The binder covers a patch of a bacterial MIP18 family-like domain-containing protein where a proline-containing loop and a helix lie beside a strand and the loop that follows it. Everything said here about structures and binding comes from computation rather than measurement.

Target sequence: MSGEIQTSDDLRENIIAAIRTCFDPEIPVNVYDLGLIYGIDIDAEKNVRIDMTLTSPNCPSIESLPMEIQQKAESVDGVKSVKIELIWDPPFHTGLMSDEAKLQLGLM

Starting design, a 68-residue minibinder: GPAFNVDDFLDDNEREYRRRMRRIRRRLRASGGAGEAARADRRRYRQLEYNILMLPELRRGAAARRAQ

Folding the sequences together gives this model.
Amino acid sequence: MSGEIQTSDDLRENIIAAIRTCFDPEIPVNVYDLGLIYGIDIDAEKNVRIDMTLTSPNCPSIESLPMEIQQKAESVDGVKSVKIELIWDPPFHTGLMSDEAKLQLGLM
Amino acid sequence: GPAFNVDDFLDDNEREYRRRMRRIRRRLRASGGAGEAARADRRRYRQLEYNILMLPELRRGAAARRAQ
């Protein structure tokens, strides 16, 4: 029987892990390490807002990536709801990538 | 729920951007627009404006993909 209270820090870590299973269809790096996630906000009732961007406004991943991220984050135990918000400022640039992602893509 | 629809997603986002912009305007009027909190609010407002300016291109892209 598990009735343990899940803190927002634990929940955030699990949401990030779920987001790391989502990949950009054009760049073979998970969307979190790629730098597409600008923020994760969790309220007291465990409603989650994920602020994200895309590599460009012409990116066809808008047809699928927000839904995939929402569904994966919703699957995390303790999450009540997930809303994806698209953010364009600051615009995406390669400096937002993790060092591992930059190395994998030959950018450092 | 129903299948993902890009136009509905963009409409939801526009409603949220505009709701936040209204909230920011109210705060700035109440505070007189001075101080660090007001500067942060003005920066956030400009970011939301930029998000709104991107919507026509995003909507055109979605419409073009449906026509294919």
């Amino acid at each position: 029987m598990s009735g343990e209270i899940q803190t927002s820090d634990d929940l955030r870590e699990n949401i990030i892990a779920a987001i790391r299973t989502c990949f950009d269809p054009e760049i073979p790096v998970n969307v979190y390490d790629l730098g597409l996630i600008y923020g994760i906000d969790i309220d007291a009732e465990k409603n989650v807002r994920i602020d994200m961007t895309l590599t460009s406004p012409n990116c066809p991943s808008i047809e699928s990536l927000p839904m995939e991220i929402q569904q994966k984050a919703e699957s995390v135990d303790g999450v009540k709801s997930v809303k994806i918000e698209l953010i364009w400022d600051p615009p995406f640039h390669t400096g937002l990538m993790s060092d591992e992602a930059k190395l994998q893509l030959g950018l450092m | 729920g129903p299948a993902f629809n890009v136009d509905d997603f963009l409409d939801d986002n526009e409603r949220e951007y505009r709701r936040r912009m209204r909230r920011i305007r109210r705060r700035l009027r109440a505070s007189g627009g001075a101080g660090e909190a007001a500067r942060a609010d003005r920066r956030r407002y400009r970011q939301l404006e930029y998000n709104i300016l991107m919507l026509p291109e995003l909507r055109r892209g979605a419409a073009a993909r449906r026509a294919q």

The binder's N-terminal loop and first helix meet target I62, E63, P66 and M67 and the strand around I84 to L86. Its second helix lies over target P57, P60, W88 and D89. Mutations always refer to the binder, and each variant is built on and compared with the current lead, initially the starting design.

If the binder takes on F4L/Y17L/R20H, its predicted engagement with the target is severely impaired. In the lead, binder F4 rests on target E63, P66 and M67, Y17 hydrogen-bonds to the target L86 backbone, and R20 pairs with target E85. The variant has no reliable pose, perhaps because shorter side chains weaken these contacts together.

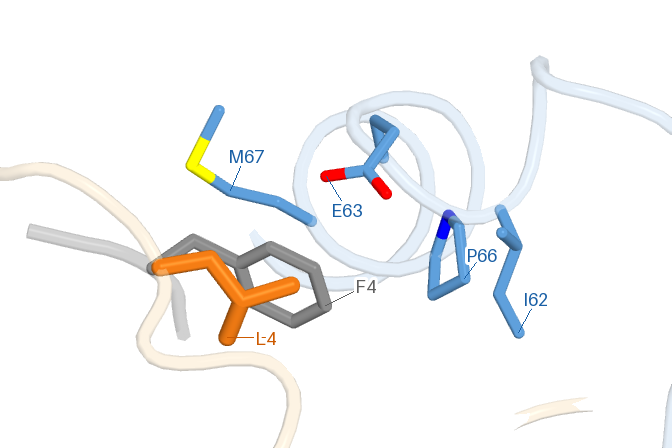
F4L overlaid on the earlier pose near target E63, P66 and M67, with the old side chain gray, the new one orange and target residues blue. Here and below, any dashes link polar atoms that lie close in one sampled model; the text counts only contacts that most of the models share.

As long as E16R/Q47F is included, the binder is expected to fall far short of the lead. Binder E16 sits near the like-charged target E85, so arginine looks attractive, yet no dependable complex emerges. Replacing the polar Q47 with a ring against target D89 may outweigh any benefit.

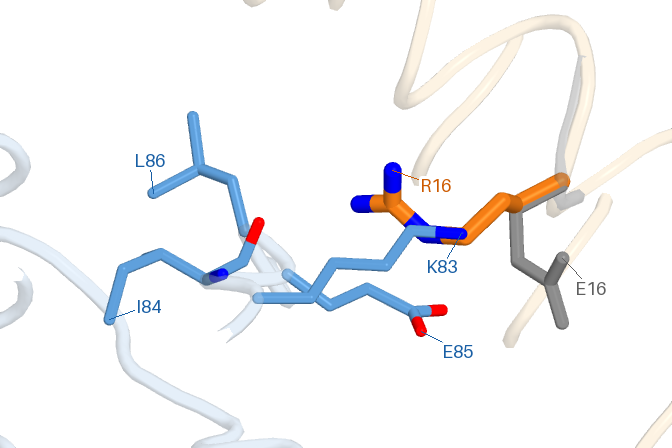
E16R overlaid on the earlier pose near target K83 and E85.

Introducing N13H/N51V/L58I sharply lowers predicted affinity. Binder N13 and N51 hydrogen-bond to the backbone of target L86 and W88 respectively, while L58 lies against target P57 and W88. The new placement is uncertain, but valine cannot form the amide's hydrogen bonds, and histidine has a different shape.

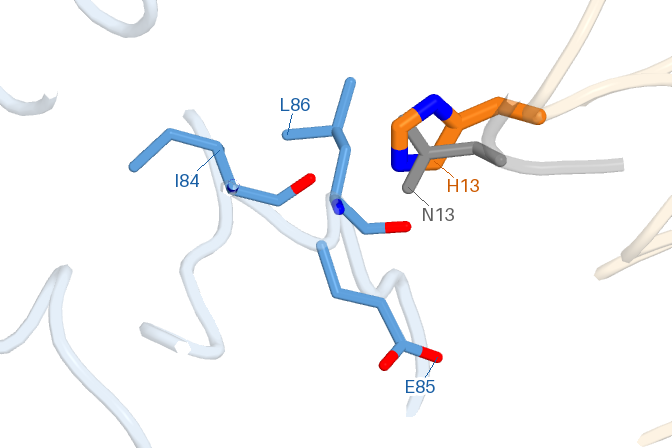
N13H beside target I84, E85 and L86.

With P2S/D8E, modelled engagement is preserved, and the lead stays. Neither position, in the N-terminal loop or first helix, holds a lasting target contact before or after, which probably explains the tolerance.

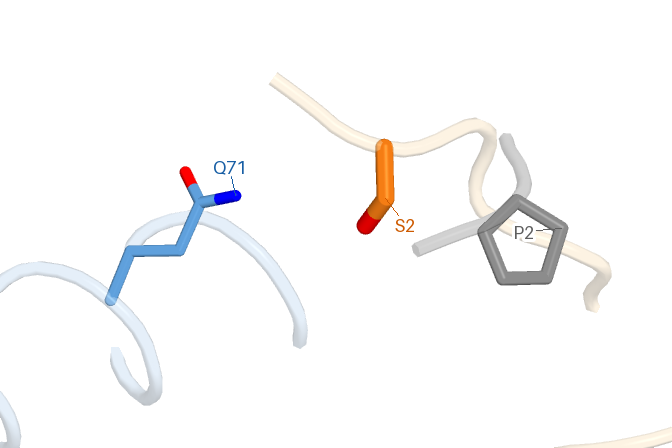
P2S near target Q71, with the old binder overlaid on the new pose.

A binder carrying E16D/N51T is predicted to underperform the lead badly, with no settled pose. Aspartate keeps the negative charge that faces target E85. Threonine is polar, but may be too short to replace binder N51's bond to the target W88 backbone.

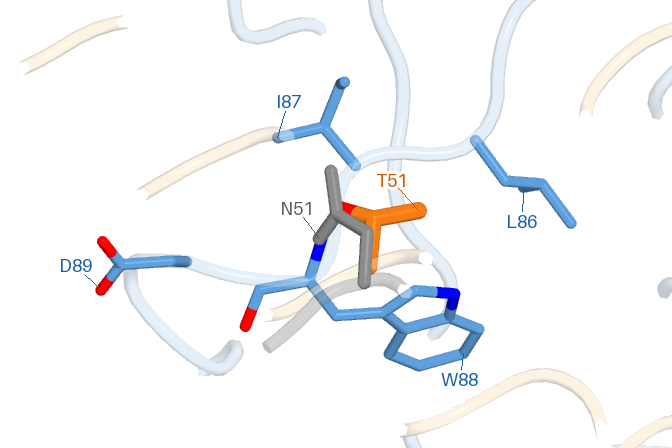
N51T beside target L86 to D89.

Introducing L58F/R65Q greatly reduces computed affinity and leaves the binding mode unresolved. Phenylalanine may crowd the space that leucine fills by target P57 and W88. Glutamine gives up the charge behind binder R65's salt bridge to target E63, so either mutation could be responsible.

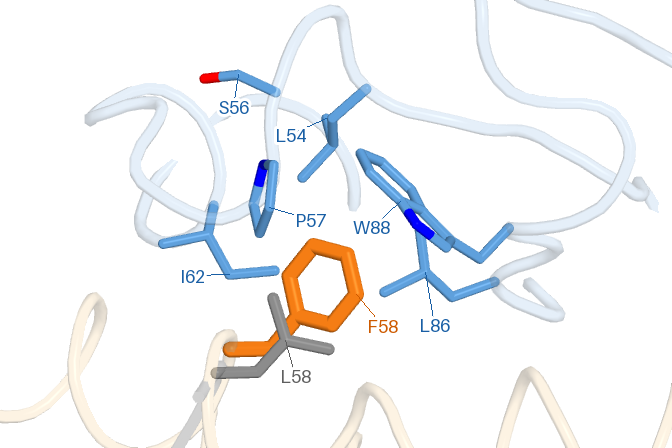
L58F near target P57, I62 and W88.

If the binder takes on F9Y/A62R, engagement will likely be much weaker. Binder F9 nestles against target P66, I84 and L86, a nonpolar site that may not suit a hydroxyl. Binder A62 only grazes target E63, and without a credible pose there is no evidence that arginine pairs with it.

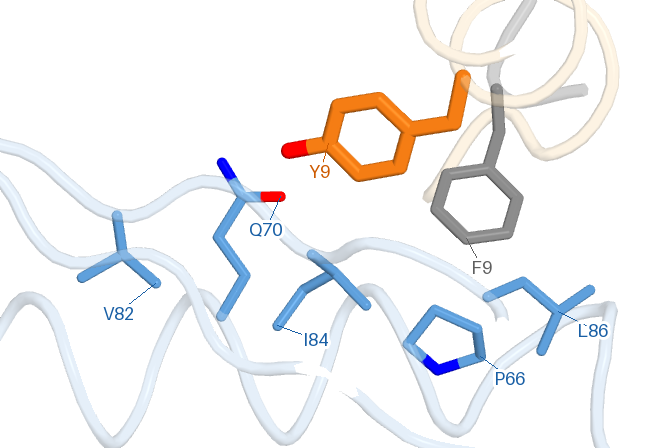
F9Y overlaid on the earlier pose near target P66, I84 and L86.

With Q47H/N51K/E57D included, the binder is expected to trail the lead by a wide margin. These second-helix positions normally meet target D89, the W88 backbone and P57, respectively. No trustworthy pose remains, possibly because lysine is a poor substitute for a compact amide beside a backbone.

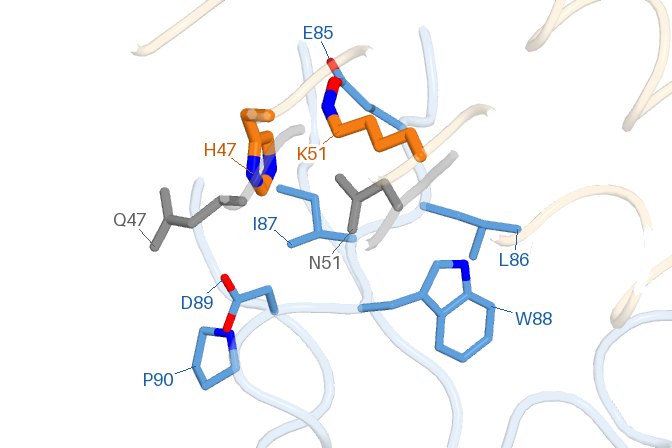
N51K and Q47H near target I87, W88 and D89.

Introducing Y17F/L58A raises predicted affinity, and this variant becomes the current lead. Binder F17 gives up tyrosine's hydrogen bond to target L86 and leans on target I87, while A58 keeps contact with target W88 but leaves P57. Elsewhere, binder L10 reaches target I62, L55 reaches target W88, and N51 adds a bond to the target D89 backbone. Trimming the side chains may let the helices settle closer, though neither mutation can be credited alone.

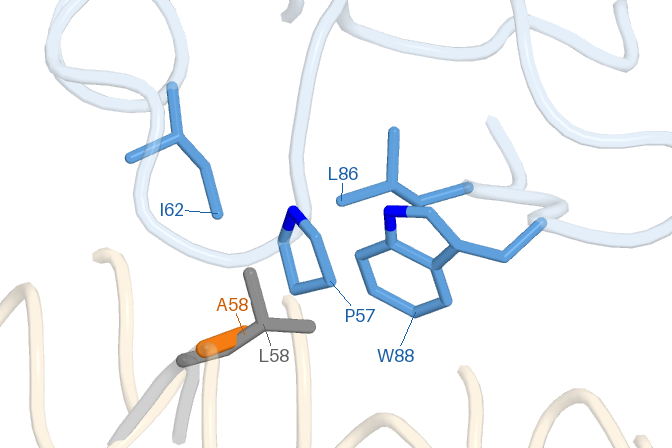
L58A near target P57 and W88.

Adding F4K/N51V/R65H is predicted to impair engagement heavily, and no convincing pose is found. The variant removes the ring lying on target P66 and M67, the amide bonding to the target W88 and D89 backbone, and the arginine linking target N58 and E63. Any of these losses could matter.

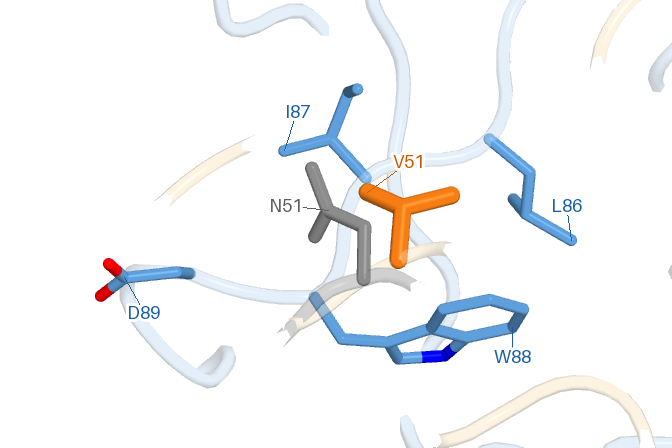
N51V overlaid on the earlier pose beside target I87, W88 and D89.

As long as V6F/N51K is included, the binder should fare far worse than the lead in predicted binding. Binder V6 fits against target I62 and E63, where a ring may be too bulky, and lysine again displaces the backbone-bonding N51. The pose is too uncertain to separate these explanations.

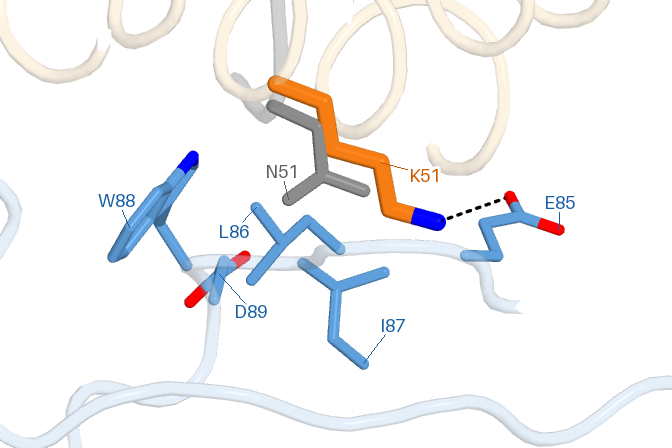
N51K beside target L86 to D89.

Introducing P56R/G61A increases computed affinity, so both mutations join the lead. Binder A61 now rests on target N58, which glycine only brushed, while position 56 makes no lasting contact either way. Binder L55 gains target L86 and A58 gains target P57, although V6 loses target E63 and N13 stops leaning on target E85. Proline and glycine both tend to destabilize helices, so a steadier second helix is a plausible cause.

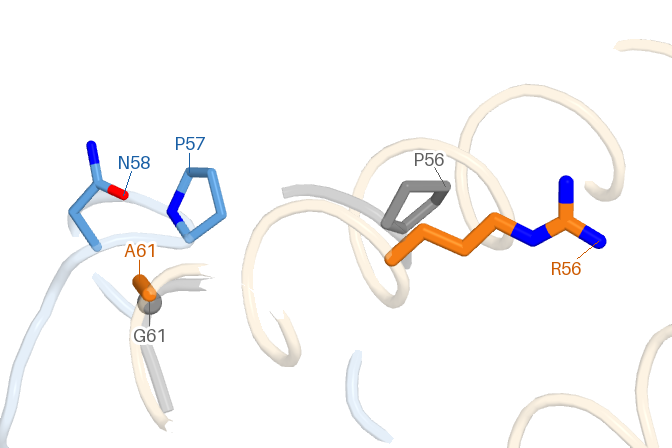
G61A and P56R with target P57 and N58.

If the binder takes on Q47W/L55F/E57D, modelled engagement drops steeply and no pose is dependable. Binder Q47 skims target D89, L55 fits against target L86 and W88, and E57 lies on target P57. The larger rings may obstruct this fit, and aspartate shortens the reach to the proline.

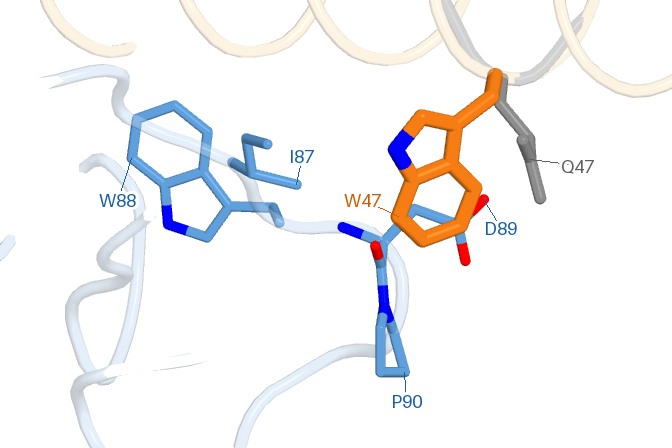
Q47W overlaid on the earlier pose near target W88 and D89.

With P2S/R42A, the binder is expected to track the lead closely, and the mutations are not kept. Neither the loop position nor the second-helix position engages the target steadily. Binder Q47 gains a hydrogen bond to target D89 without an evident benefit.

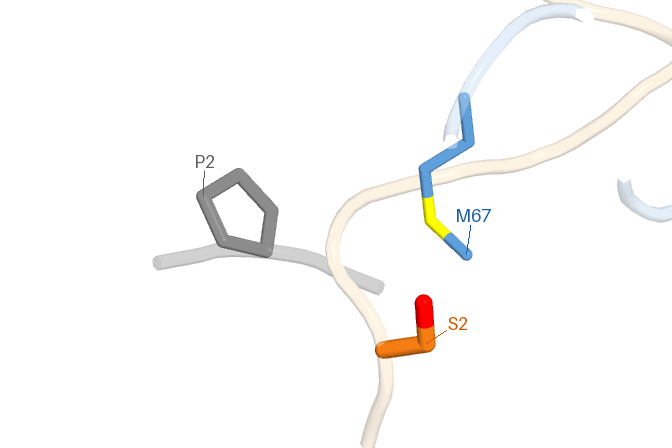
P2S near target M67, with the old binder overlaid on the new pose.

Introducing E57M/A62K lowers predicted affinity substantially. Binder M57 still lies on target P57, K62 now leans on target E63, and R66 forms a salt bridge with that glutamate. Binder Q47 also bonds to target D89, but F4 loses target E63 and F17 loses target E85. These exchanges do not readily explain so large a drop.

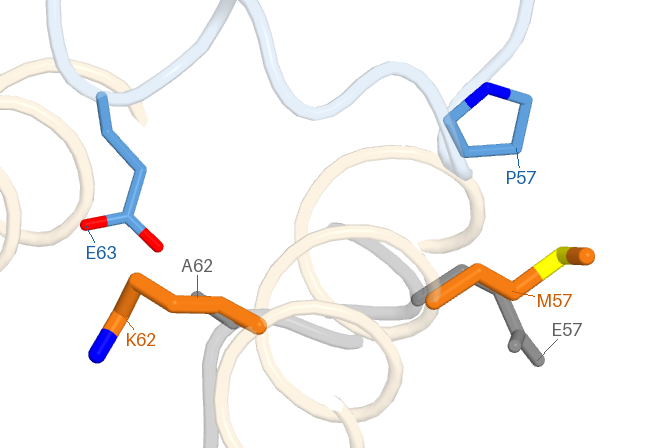
E57M and A62K beside target P57 and E63.

Given F9L/F17R/R20M, engagement will likely be greatly impaired. Binder L9 retains the ring's partners, target P66, I84 and L86. Binder R17 pairs with target E85 and bonds to the L86 backbone, while M20 loses the old salt bridge and makes no lasting contact. Binder N51 also gains a bond to target L86, but F4 slips off target E63. The new polar contacts may not compensate for the lost aromatic surface.

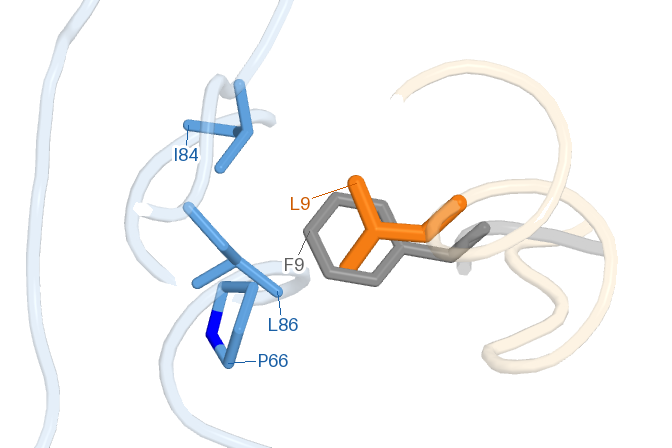
F9L against target P66, I84 and L86.

As long as Y50S/R65H is included, the binder is predicted to underperform the lead. Binder S50 loses tyrosine's contact with target W88 and D89. Binder H65 only grazes target N58, whereas arginine bonds to its backbone, lies on target P60 and pairs with target E63. Histidine, shorter and mostly neutral, probably cannot span this site.

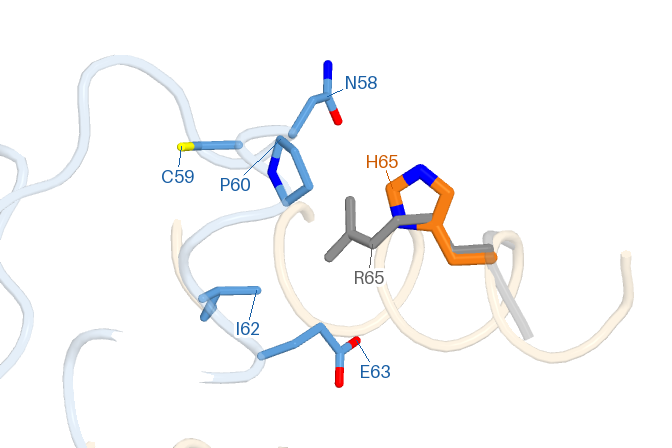
R65H near target N58, P60 and E63.

Introducing R20L/M54R cuts computed affinity drastically, leaving no reliable complex. Leucine cannot keep binder R20's salt bridge to target E85. Arginine puts a charge where binder M54 covers target P57 and W88, a surface likely to prefer a nonpolar partner.

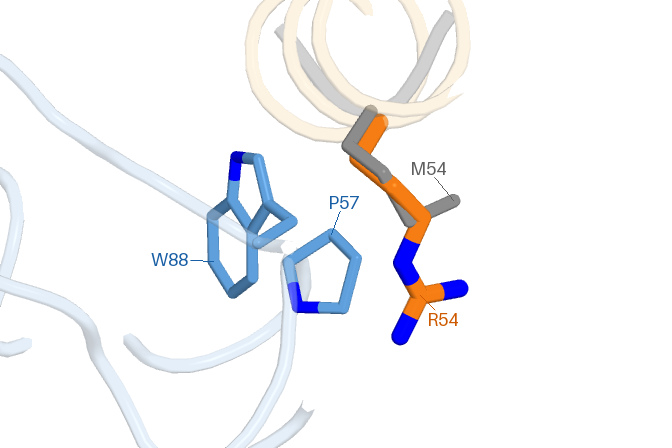
M54R beside target P57 and W88.

If the binder takes on A40E/Y50D/A67Q, its predicted engagement is enhanced, and the variant becomes the lead. Positions 40 and 67 make no steady target contact, and binder D50 gives up tyrosine's hold on target W88 and D89, showing that this ring is dispensable here. Binder Q47 bonds to target D89 and N51 to the target L86 backbone. Both bonds also appear separately in unsuccessful variants, so the contacts do not fully explain the gain.

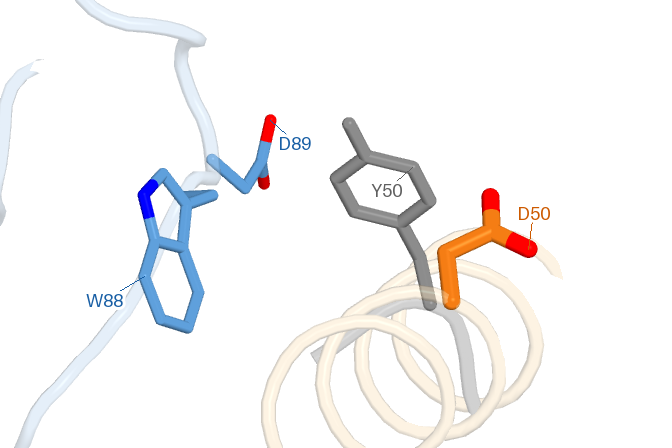
Y50D near target W88 and D89.

This last lead is the best design overall. It carries Y17F/A40E/Y50D/P56R/L58A/G61A/A67Q, has a confidently modelled interface and is predicted to bind far better than the starting design.

Final sequence: GPAFNVDDFLDDNEREFRRRMRRIRRRLRASGGAGEAAREDRRRYRQLEDNILMLREARRAAAARRQQ

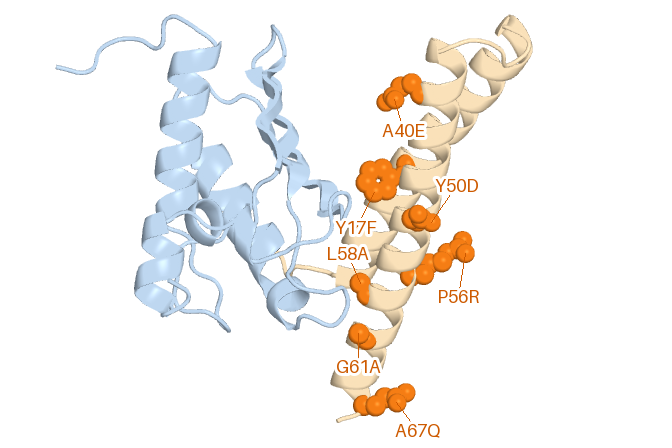
The final complex, with the target pale blue, the binder pale orange and side chains that differ from the start as orange spheres.

Since the mutations come in groups, the preferences at individual positions are inferences. The predictions favor nonpolar cover for the target's hydrophobic patches: binder F4, V6, F9 and L10 over target I62, P66, M67, I84 and L86, binder F17 against target I87, and binder M54 and L55 around target W88. They also favor small alanines at binder 58 and 61, facing target P57 and N58, and a second helix without proline at 56.

On the polar side, the predictions favor asparagines at binder 13 and 51 for the exposed target backbone from I84 to W88, glutamine at 47 for target D89, and arginines at 20 and 65 for target E85 and E63. Binder E57 is best left against target P57. The changes to avoid are replacing N51, which accompanies a large predicted loss every time, removing either arginine, enlarging binder 6, 55 or 58 to a ring, and placing charge at binder 4, 54 or 62.